Pairing a minibinder with the edge strand of a bacterial translation initiation inhibitor

This site on the bacterial translation initiation inhibitor asks a binder to satisfy several kinds of chemistry in a small space. An exposed strand near the N-terminus offers backbone hydrogen bonds, its side chains mix charged and nonpolar groups, and the end of a helix lies alongside. Any polar group that a binder buries here gives up water and needs a new partner.

The target sequence: MVERVTYESLPQIAGPYVHATKHNKTLYISGLTAYGTDAQVLSLTEQTKEILDQISTVLKAEGCAKNNLVKLTIFVRDISKLASIRELLFHFYDGHLPACSLVEVSKLIHPDLQIEIEAVVAL

The starting minibinder, 79 residues long: GITVSAYVDDGYLVITVRIEDNNGVDVKKWVYKLSELSKDQRFRLVVKYYSRDDNGKLDIRELIVYVHYRNGRIAIRVQ

Computed backbone of the complex, before any changes:
Amino acid sequence: MVERVTYESLPQIAGPYVHATKHNKTLYISGLTAYGTDAQVLSLTEQTKEILDQISTVLKAEGCAKNNLVKLTIFVRDISKLASIRELLFHFYDGHLPACSLVEVSKLIHPDLQIEIEAVVAL
Amino acid sequence: GITVSAYVDDGYLVITVRIEDNNGVDVKKWVYKLSELSKDQRFRLVVKYYSRDDNGKLDIRELIVYVHYRNGRIAIRVQ
């Protein structure tokens, strides 16, 4: 049975989806962005930190840690700026590297947004 | 049915409302850092969730969860 989860500590959902779904001890986190946060109008680095903080909140709410991260998919507007966030990601993973796809996209849902990250977690 | 639970783990208070019916499971979670709470902390949480009536029509329902955290003790009341 699929559980549909909202985390009230995260920015409010403004569309036809939930923050995450849970099925068979696997959590599927929706693509997270800086939309609706103070970081929305800030740099790529600040938007990345914001999203990673949202993921940390989800991990805490589920009684999990970074070693439970299975996969991240990262969508960036400008892949030439990848170096500016690589260090943040390494630090965030705390030695527990997940599977990862990172790709450039032409647009995200709002022109201010520079990065979107979705994640899969083993519960 | 509706299950409300709360626990403290690693300096955080986690409150969970789980709503299960014939059509699925909806879960809402709140996470609070204990260092940021008062010693006599009260929460009034408004929970909106989807339910289907006898005709299968989707409806929005509401419940209120009161959580009282004091001296490491948690009390929950649902209204």

Structures and outcomes alike are computed, with each verdict resting on the score of a predicted interface and none on an experiment.

In the starting model, the binder's third strand runs along the target's edge, with Val25, Val27, Lys29 and Val31 making backbone hydrogen bonds to target Arg4, Thr6, Glu8 and Ser9. Binder Asp9, Asp10 and Tyr12 gather around Lys60 of the target helix, and binder Arg18 forms a salt bridge with target Glu3. This design is the current lead as we begin, and each round is built on and compared with the lead of the moment.

Round 1 combines D10W and W30Y. Binder Asp10, in a loop, forms a salt bridge with target Lys60, while Trp30 on the third strand rests against target Glu8. The pair is predicted to impair binding severely. The model cannot place the variant reliably, so there are no new contacts to read. Trading an acid for a bulky indole beside a lysine is a plausible cause, but the two substitutions cannot be separated here.

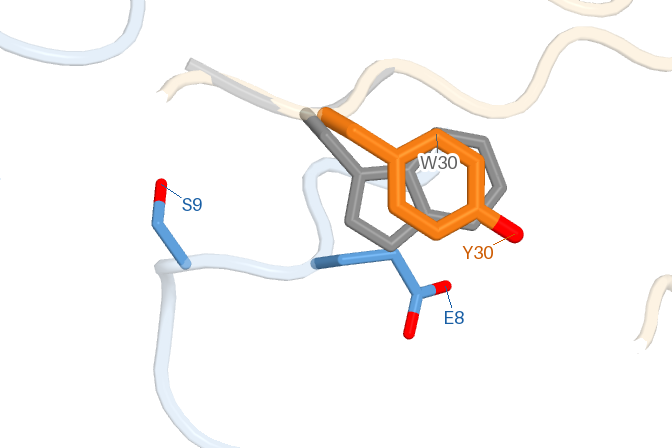
The W30Y substitution near target Glu8 and Ser9, with the old side chain in gray, the new one in orange and target residues in blue. Each close-up shows one of several predicted models, with close polar atoms joined by dashes; some don't hold up in repeat predictions, and the text doesn't count them.

Round 2 makes K29R and W30H. Besides pairing its backbone with target Thr6 and Glu8, binder Lys29 lies against target Tyr7, Ala61 and Glu62 and hydrogen bonds to the Ala61 backbone. Its neighbor Trp30 contacts target Glu8. By the score this variant is far inferior, and its docking is uncertain. Arginine keeps the charge, so the trouble may be its broader tip, the smaller ring at position 30, or both.

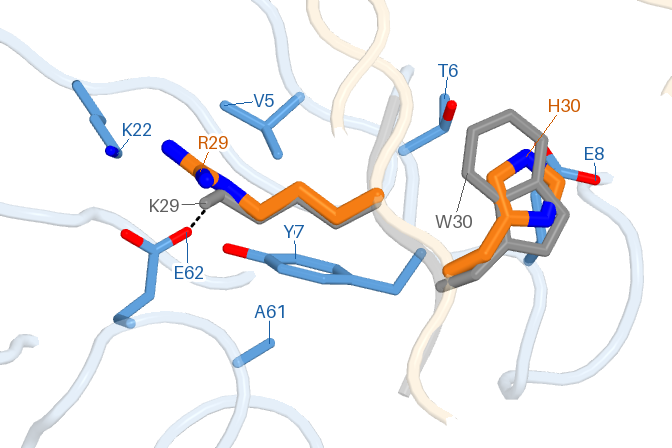
K29R and W30H, with target residues including Tyr7, Glu8, Ala61 and Glu62.

Round 3 tests K29Q alone, changing the lysine that spans target Tyr7 and the helix end. The result is computed to be strongly unfavorable, again without a dependable complex. Glutamine is shorter and uncharged, and it may put a polar amide where the lysine's methylene groups meet nonpolar surface.

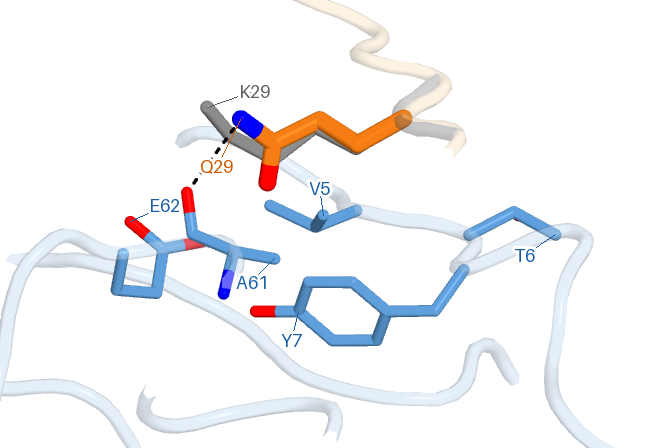
K29Q among target Val5, Thr6, Tyr7, Ala61 and Glu62.

In round 4, V25Y replaces a third-strand valine that touches target Met1 and Glu3 and pairs its backbone with Arg4. By the model, the variant is much less likely to bind. No trustworthy arrangement emerges, and one inference is that a large ring fits poorly where a compact, beta-branched residue supports the end of the pairing.

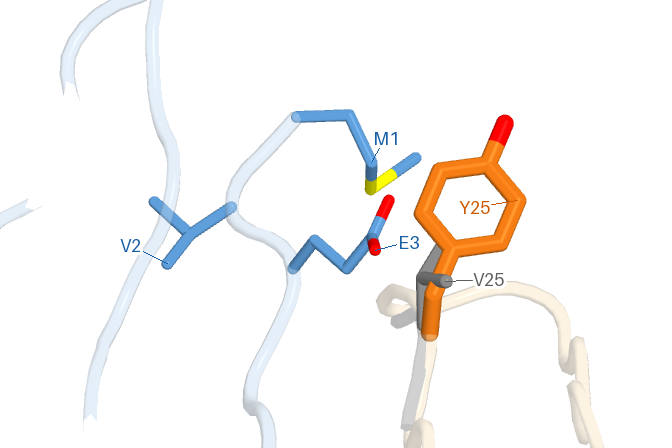
V25Y beside target Met1, Val2 and Glu3.

Round 5 puts V25F at that same valine and adds E20D on the second strand, where binder Glu20 only grazes target Met1. This is predicted to be very damaging, and the binder finds no well-defined position. Although E20D may contribute, the parallel with tyrosine points to aromatic bulk at position 25 more than to the hydroxyl.

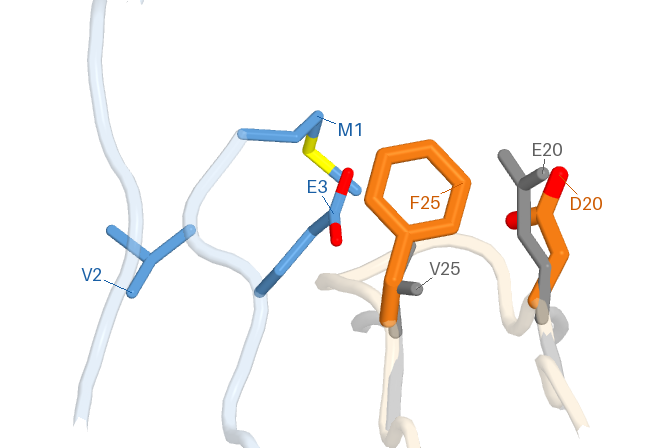
V25F and E20D near target Met1, Val2 and Glu3.

Round 6 turns to the first strand with D9L. Binder Asp9 holds target Lys60 through a salt bridge and a backbone hydrogen bond. The substitution is predicted to be tolerated, with no real gain, and is not kept. Leucine settles against target Gly63, while binder Lys28 picks up a salt bridge to target Glu8. These contacts may offset the loss, or the original bridge may be worth little.

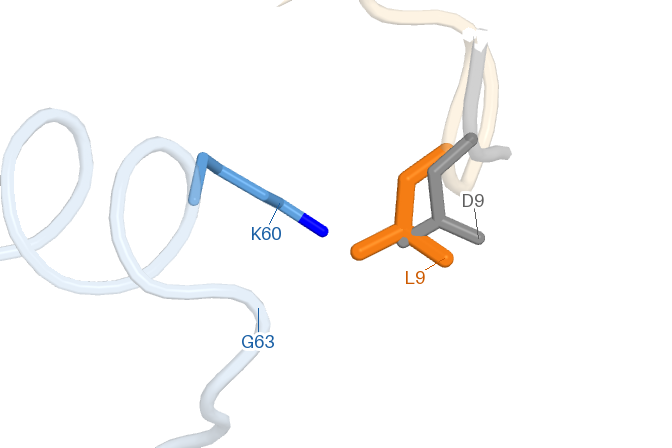
D9L with target Lys60 and Gly63.

Round 7, D10E, lengthens the loop aspartate that also pairs with target Lys60. The score is essentially unchanged, and the starting design remains the current lead. Glutamate makes no persistent contact with the target, which suggests that this particular salt bridge is dispensable, at least while the residue stays acidic.

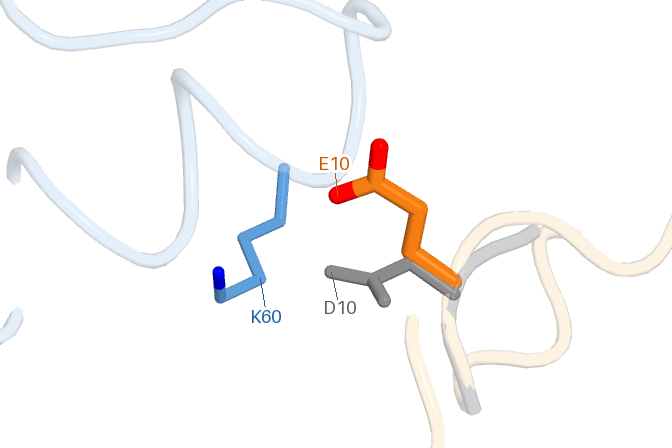
D10E next to target Lys60.

Round 8 joins K29I, at the lysine between target Tyr7 and the helix, with V31A, at a valine that leans on target Ala61. Together they are predicted to impair binding. Both positions keep their backbone hydrogen bonds to the target's edge, and Ile29 meets target Val5 and Tyr7, but neither residue now reaches Ala61. A looser hold on the helix is a likely explanation.

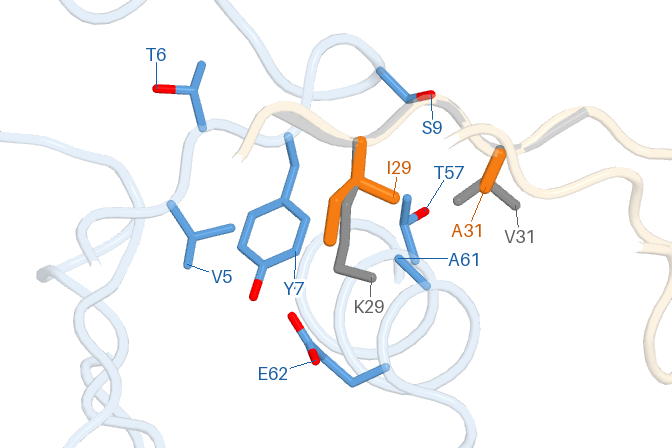
K29I and V31A, with target residues including Val5, Tyr7, Ser9 and Ala61.

Round 9 pairs K29I with V25I, changing the same lysine and the valine beside target Met1 and Glu3. The variant is superior by the score and becomes the current lead. Ile29 contacts target Val5, Tyr7 and Ala61, Ile25 lies against target Glu3, and the strand pairing is intact. With binder Val31 present, isoleucine at 29 appears to fill a nonpolar patch between target strand and helix. Beta-branched residues also suit strands generally, though the credit cannot be divided between these two.

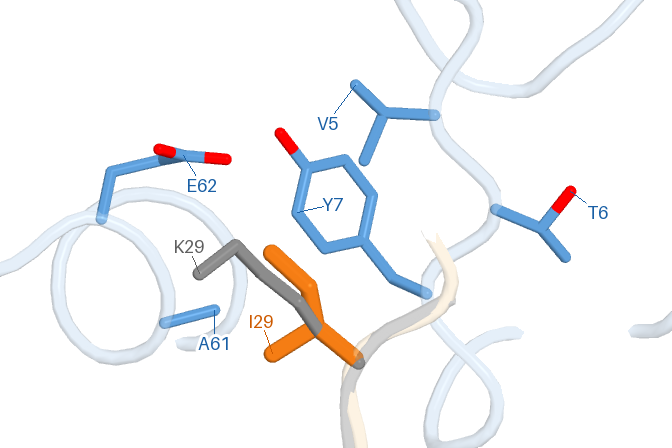
K29I among target Val5, Thr6, Tyr7, Ala61 and Glu62.

Round 10 adds D26Q on the third strand, where the aspartate just brushes target Arg4. It is predicted to improve binding and is carried forward with both isoleucines. Glutamine's contact with Arg4 is equally marginal, so the contacts do not explain the gain.

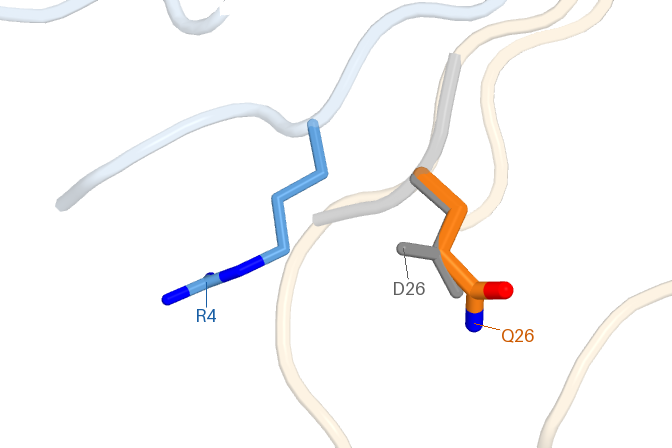
D26Q beside target Arg4.

Round 11 tries D9H and I29V. In the current lead, Asp9 pairs with target Lys60, and Ile29 covers target Val5, Tyr7 and Ala61. The combination is computed to be unfavorable. His9 lies against target Lys60 and Gly63, and the binder's own Tyr7 gains a hydrogen bond to the target Ala61 backbone. Val29 keeps the strand pairing but, of its side-chain partners, retains only target Tyr7. Since position 9 tolerates leucine, the smaller residue at 29 is the likelier cause, although histidine may share the blame.

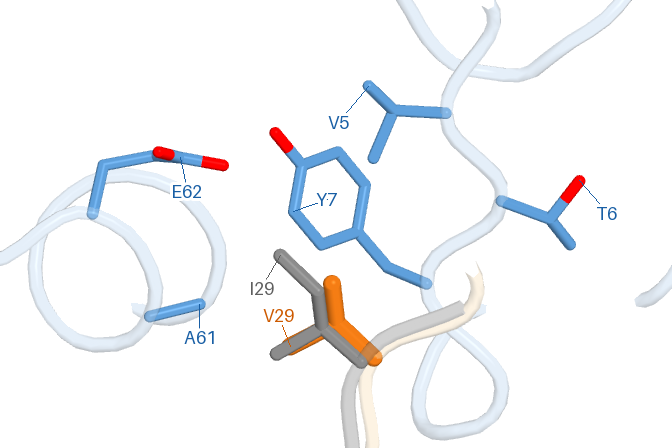
I29V with target Val5, Thr6, Tyr7, Ala61 and Glu62.

Round 12 makes E36K in a binder loop and D59V on the fifth strand, neither of which is in lasting contact with the target. The pair is neutral by the score and is left behind. The new residues also stay clear of the target, which probably explains why the shift in charge matters so little.

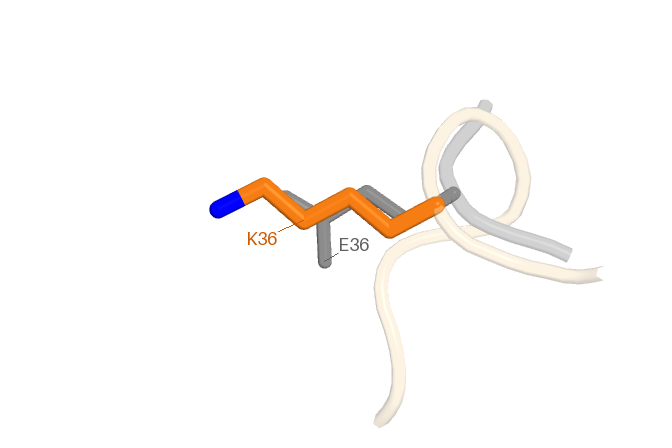
E36K, with no target residue near enough to be drawn.

Round 13 is D10Q, at the loop aspartate that still forms a salt bridge with target Lys60. The model makes this variant far less likely to bind and gives it no reliable placement. Glutamine and glutamate are nearly the same size, so the contrast with round 7 suggests that negative charge here matters more than a fixed ion pair. The two are tested on different leads, however, and an effect on loop shape is also possible.

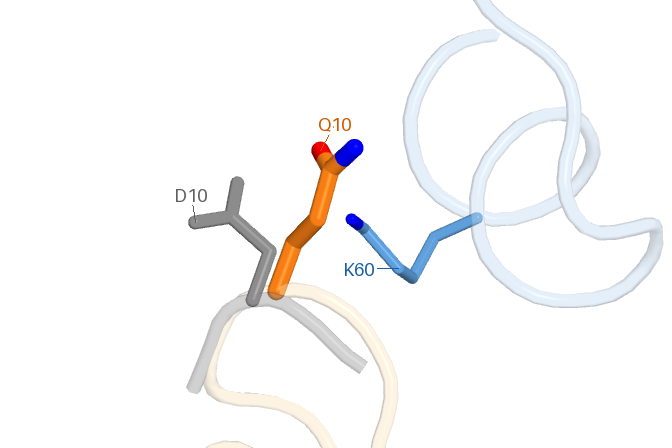
D10Q near target Lys60, with the variant laid onto the earlier design's pose.

Round 14 isolates V31A. In the current lead, Val31 sits against both Thr57 and Ala61 of the target helix. Alanine is inferior by the score. It keeps the backbone hydrogen bond to target Ser9 and still touches Ala61, but it loses Thr57, and the bridge from binder Asp9 to target Lys60 also disappears. Valine's two methyl groups seem to help seat the binder on the helix, in keeping with round 8.

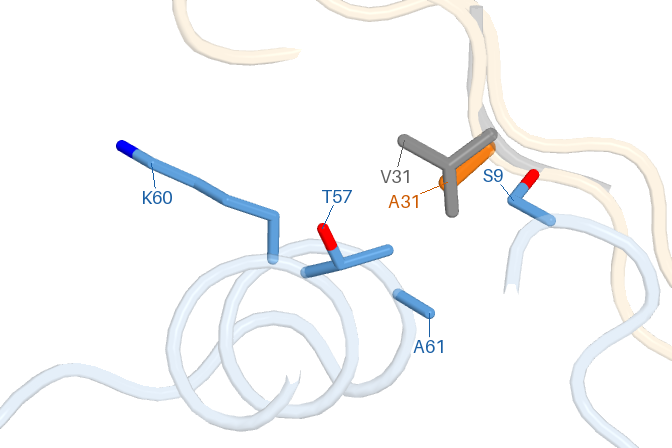
V31A with target Ser9, Thr57, Lys60 and Ala61.

Round 15 takes E36K by itself, at the loop glutamate that has no regular partner on the target. Predicted binding stays about the same, as does the current lead. Lysine finds no partner either, so this position appears indifferent to the charge reversal.

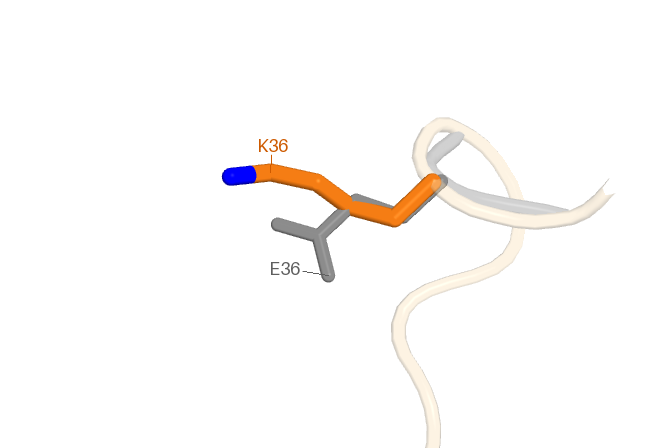
E36K, with no target residue within drawing distance.

Round 16 combines V27I and W30Y on the third strand. Binder Val27 rests on target Glu3 and Val5 while pairing with Arg4 and Thr6, and Trp30 lies over target Glu8. The pair is predicted to be damaging. Both new residues keep those contacts, but binder Val31 loses touch with target Thr57. An extra methyl group at 27 or a smaller ring at 30 may shift the strand, though neither is tested alone.

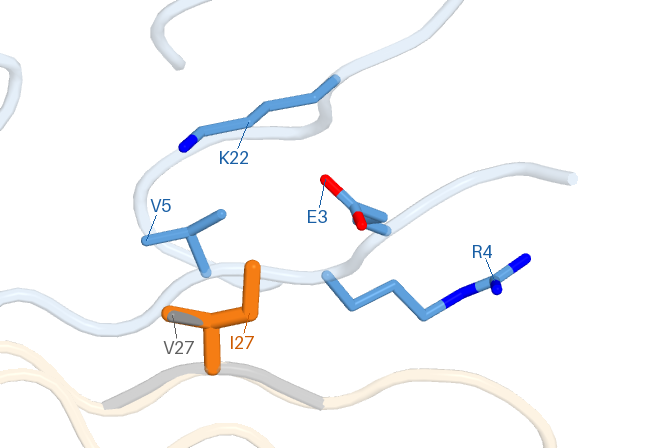
V27I among target Glu3, Arg4, Val5 and Lys22.

Round 17 makes Y7R and L63F. The binder's Tyr7, on the first strand, only skims target Lys60, Ala61 and Gly63, while its Leu63, on the fifth, has no consistent target contact. The pair is predicted to be advantageous and gives a new current lead. Arg7 hydrogen bonds to the backbone of target Lys60 and Ala61, Phe63 remains off the interface, and binder Asp9 loses its salt bridge to Lys60. Carbonyls at a helix's C-terminal end are natural partners for a guanidinium group, which makes Arg7 the plausible contributor, but an effect of Phe63 on the binder's fold cannot be excluded.

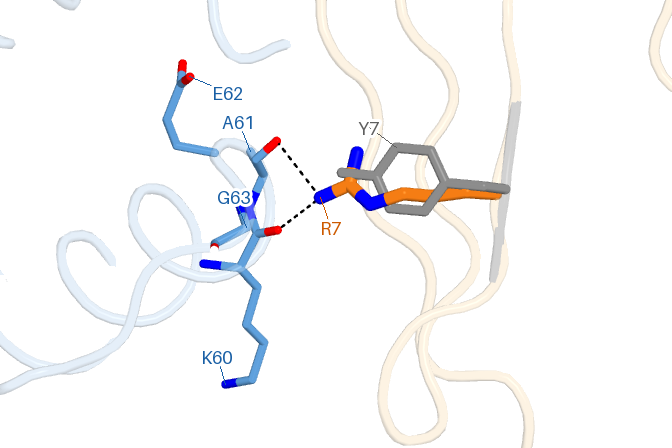
Y7R with target Lys60, Ala61, Glu62 and Gly63.

That lead is the best design overall, and it is far superior to the start by the score, with a confidently predicted interface. It carries Y7R, V25I, D26Q, K29I and L63F.

Its sequence: GITVSARVDDGYLVITVRIEDNNGIQVKIWVYKLSELSKDQRFRLVVKYYSRDDNGKLDIREFIVYVHYRNGRIAIRVQ

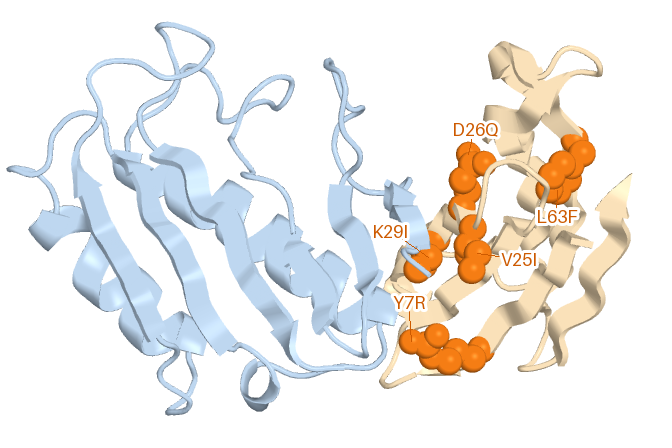
The whole final complex, with the target in pale blue, the binder in pale orange and the side chains that differ from the start as orange spheres.

Against this target, the predictions favor a binder strand whose backbone bonds to target Arg4, Thr6, Glu8 and Ser9 and whose alternate side chains are nonpolar, beta-branched and closely sized. Binder Ile25 and Val27 cover target Met1, Glu3 and Val5, Ile29 spans target Val5, Tyr7 and Ala61, and Val31 reaches target Thr57 and Ala61. Around them, the favored design has Trp30 against target Glu8, Arg18 paired with target Glu3, Tyr12 and Val14 on the helix, and Arg7 donating hydrogen bonds to the helix end. The model also prefers an acid at binder position 10 and, for unclear reasons, glutamine over aspartate at 26, while the Asp9 salt bridge and the charge at 36 appear negotiable.

The predictions argue against aromatic rings at binder position 25, glutamine at 10 or 29, and alanine at 31. They also caution against tryptophan at 10, isoleucine at 27, arginine or valine at 29 and smaller rings at 30, though each of those is seen only alongside a second substitution.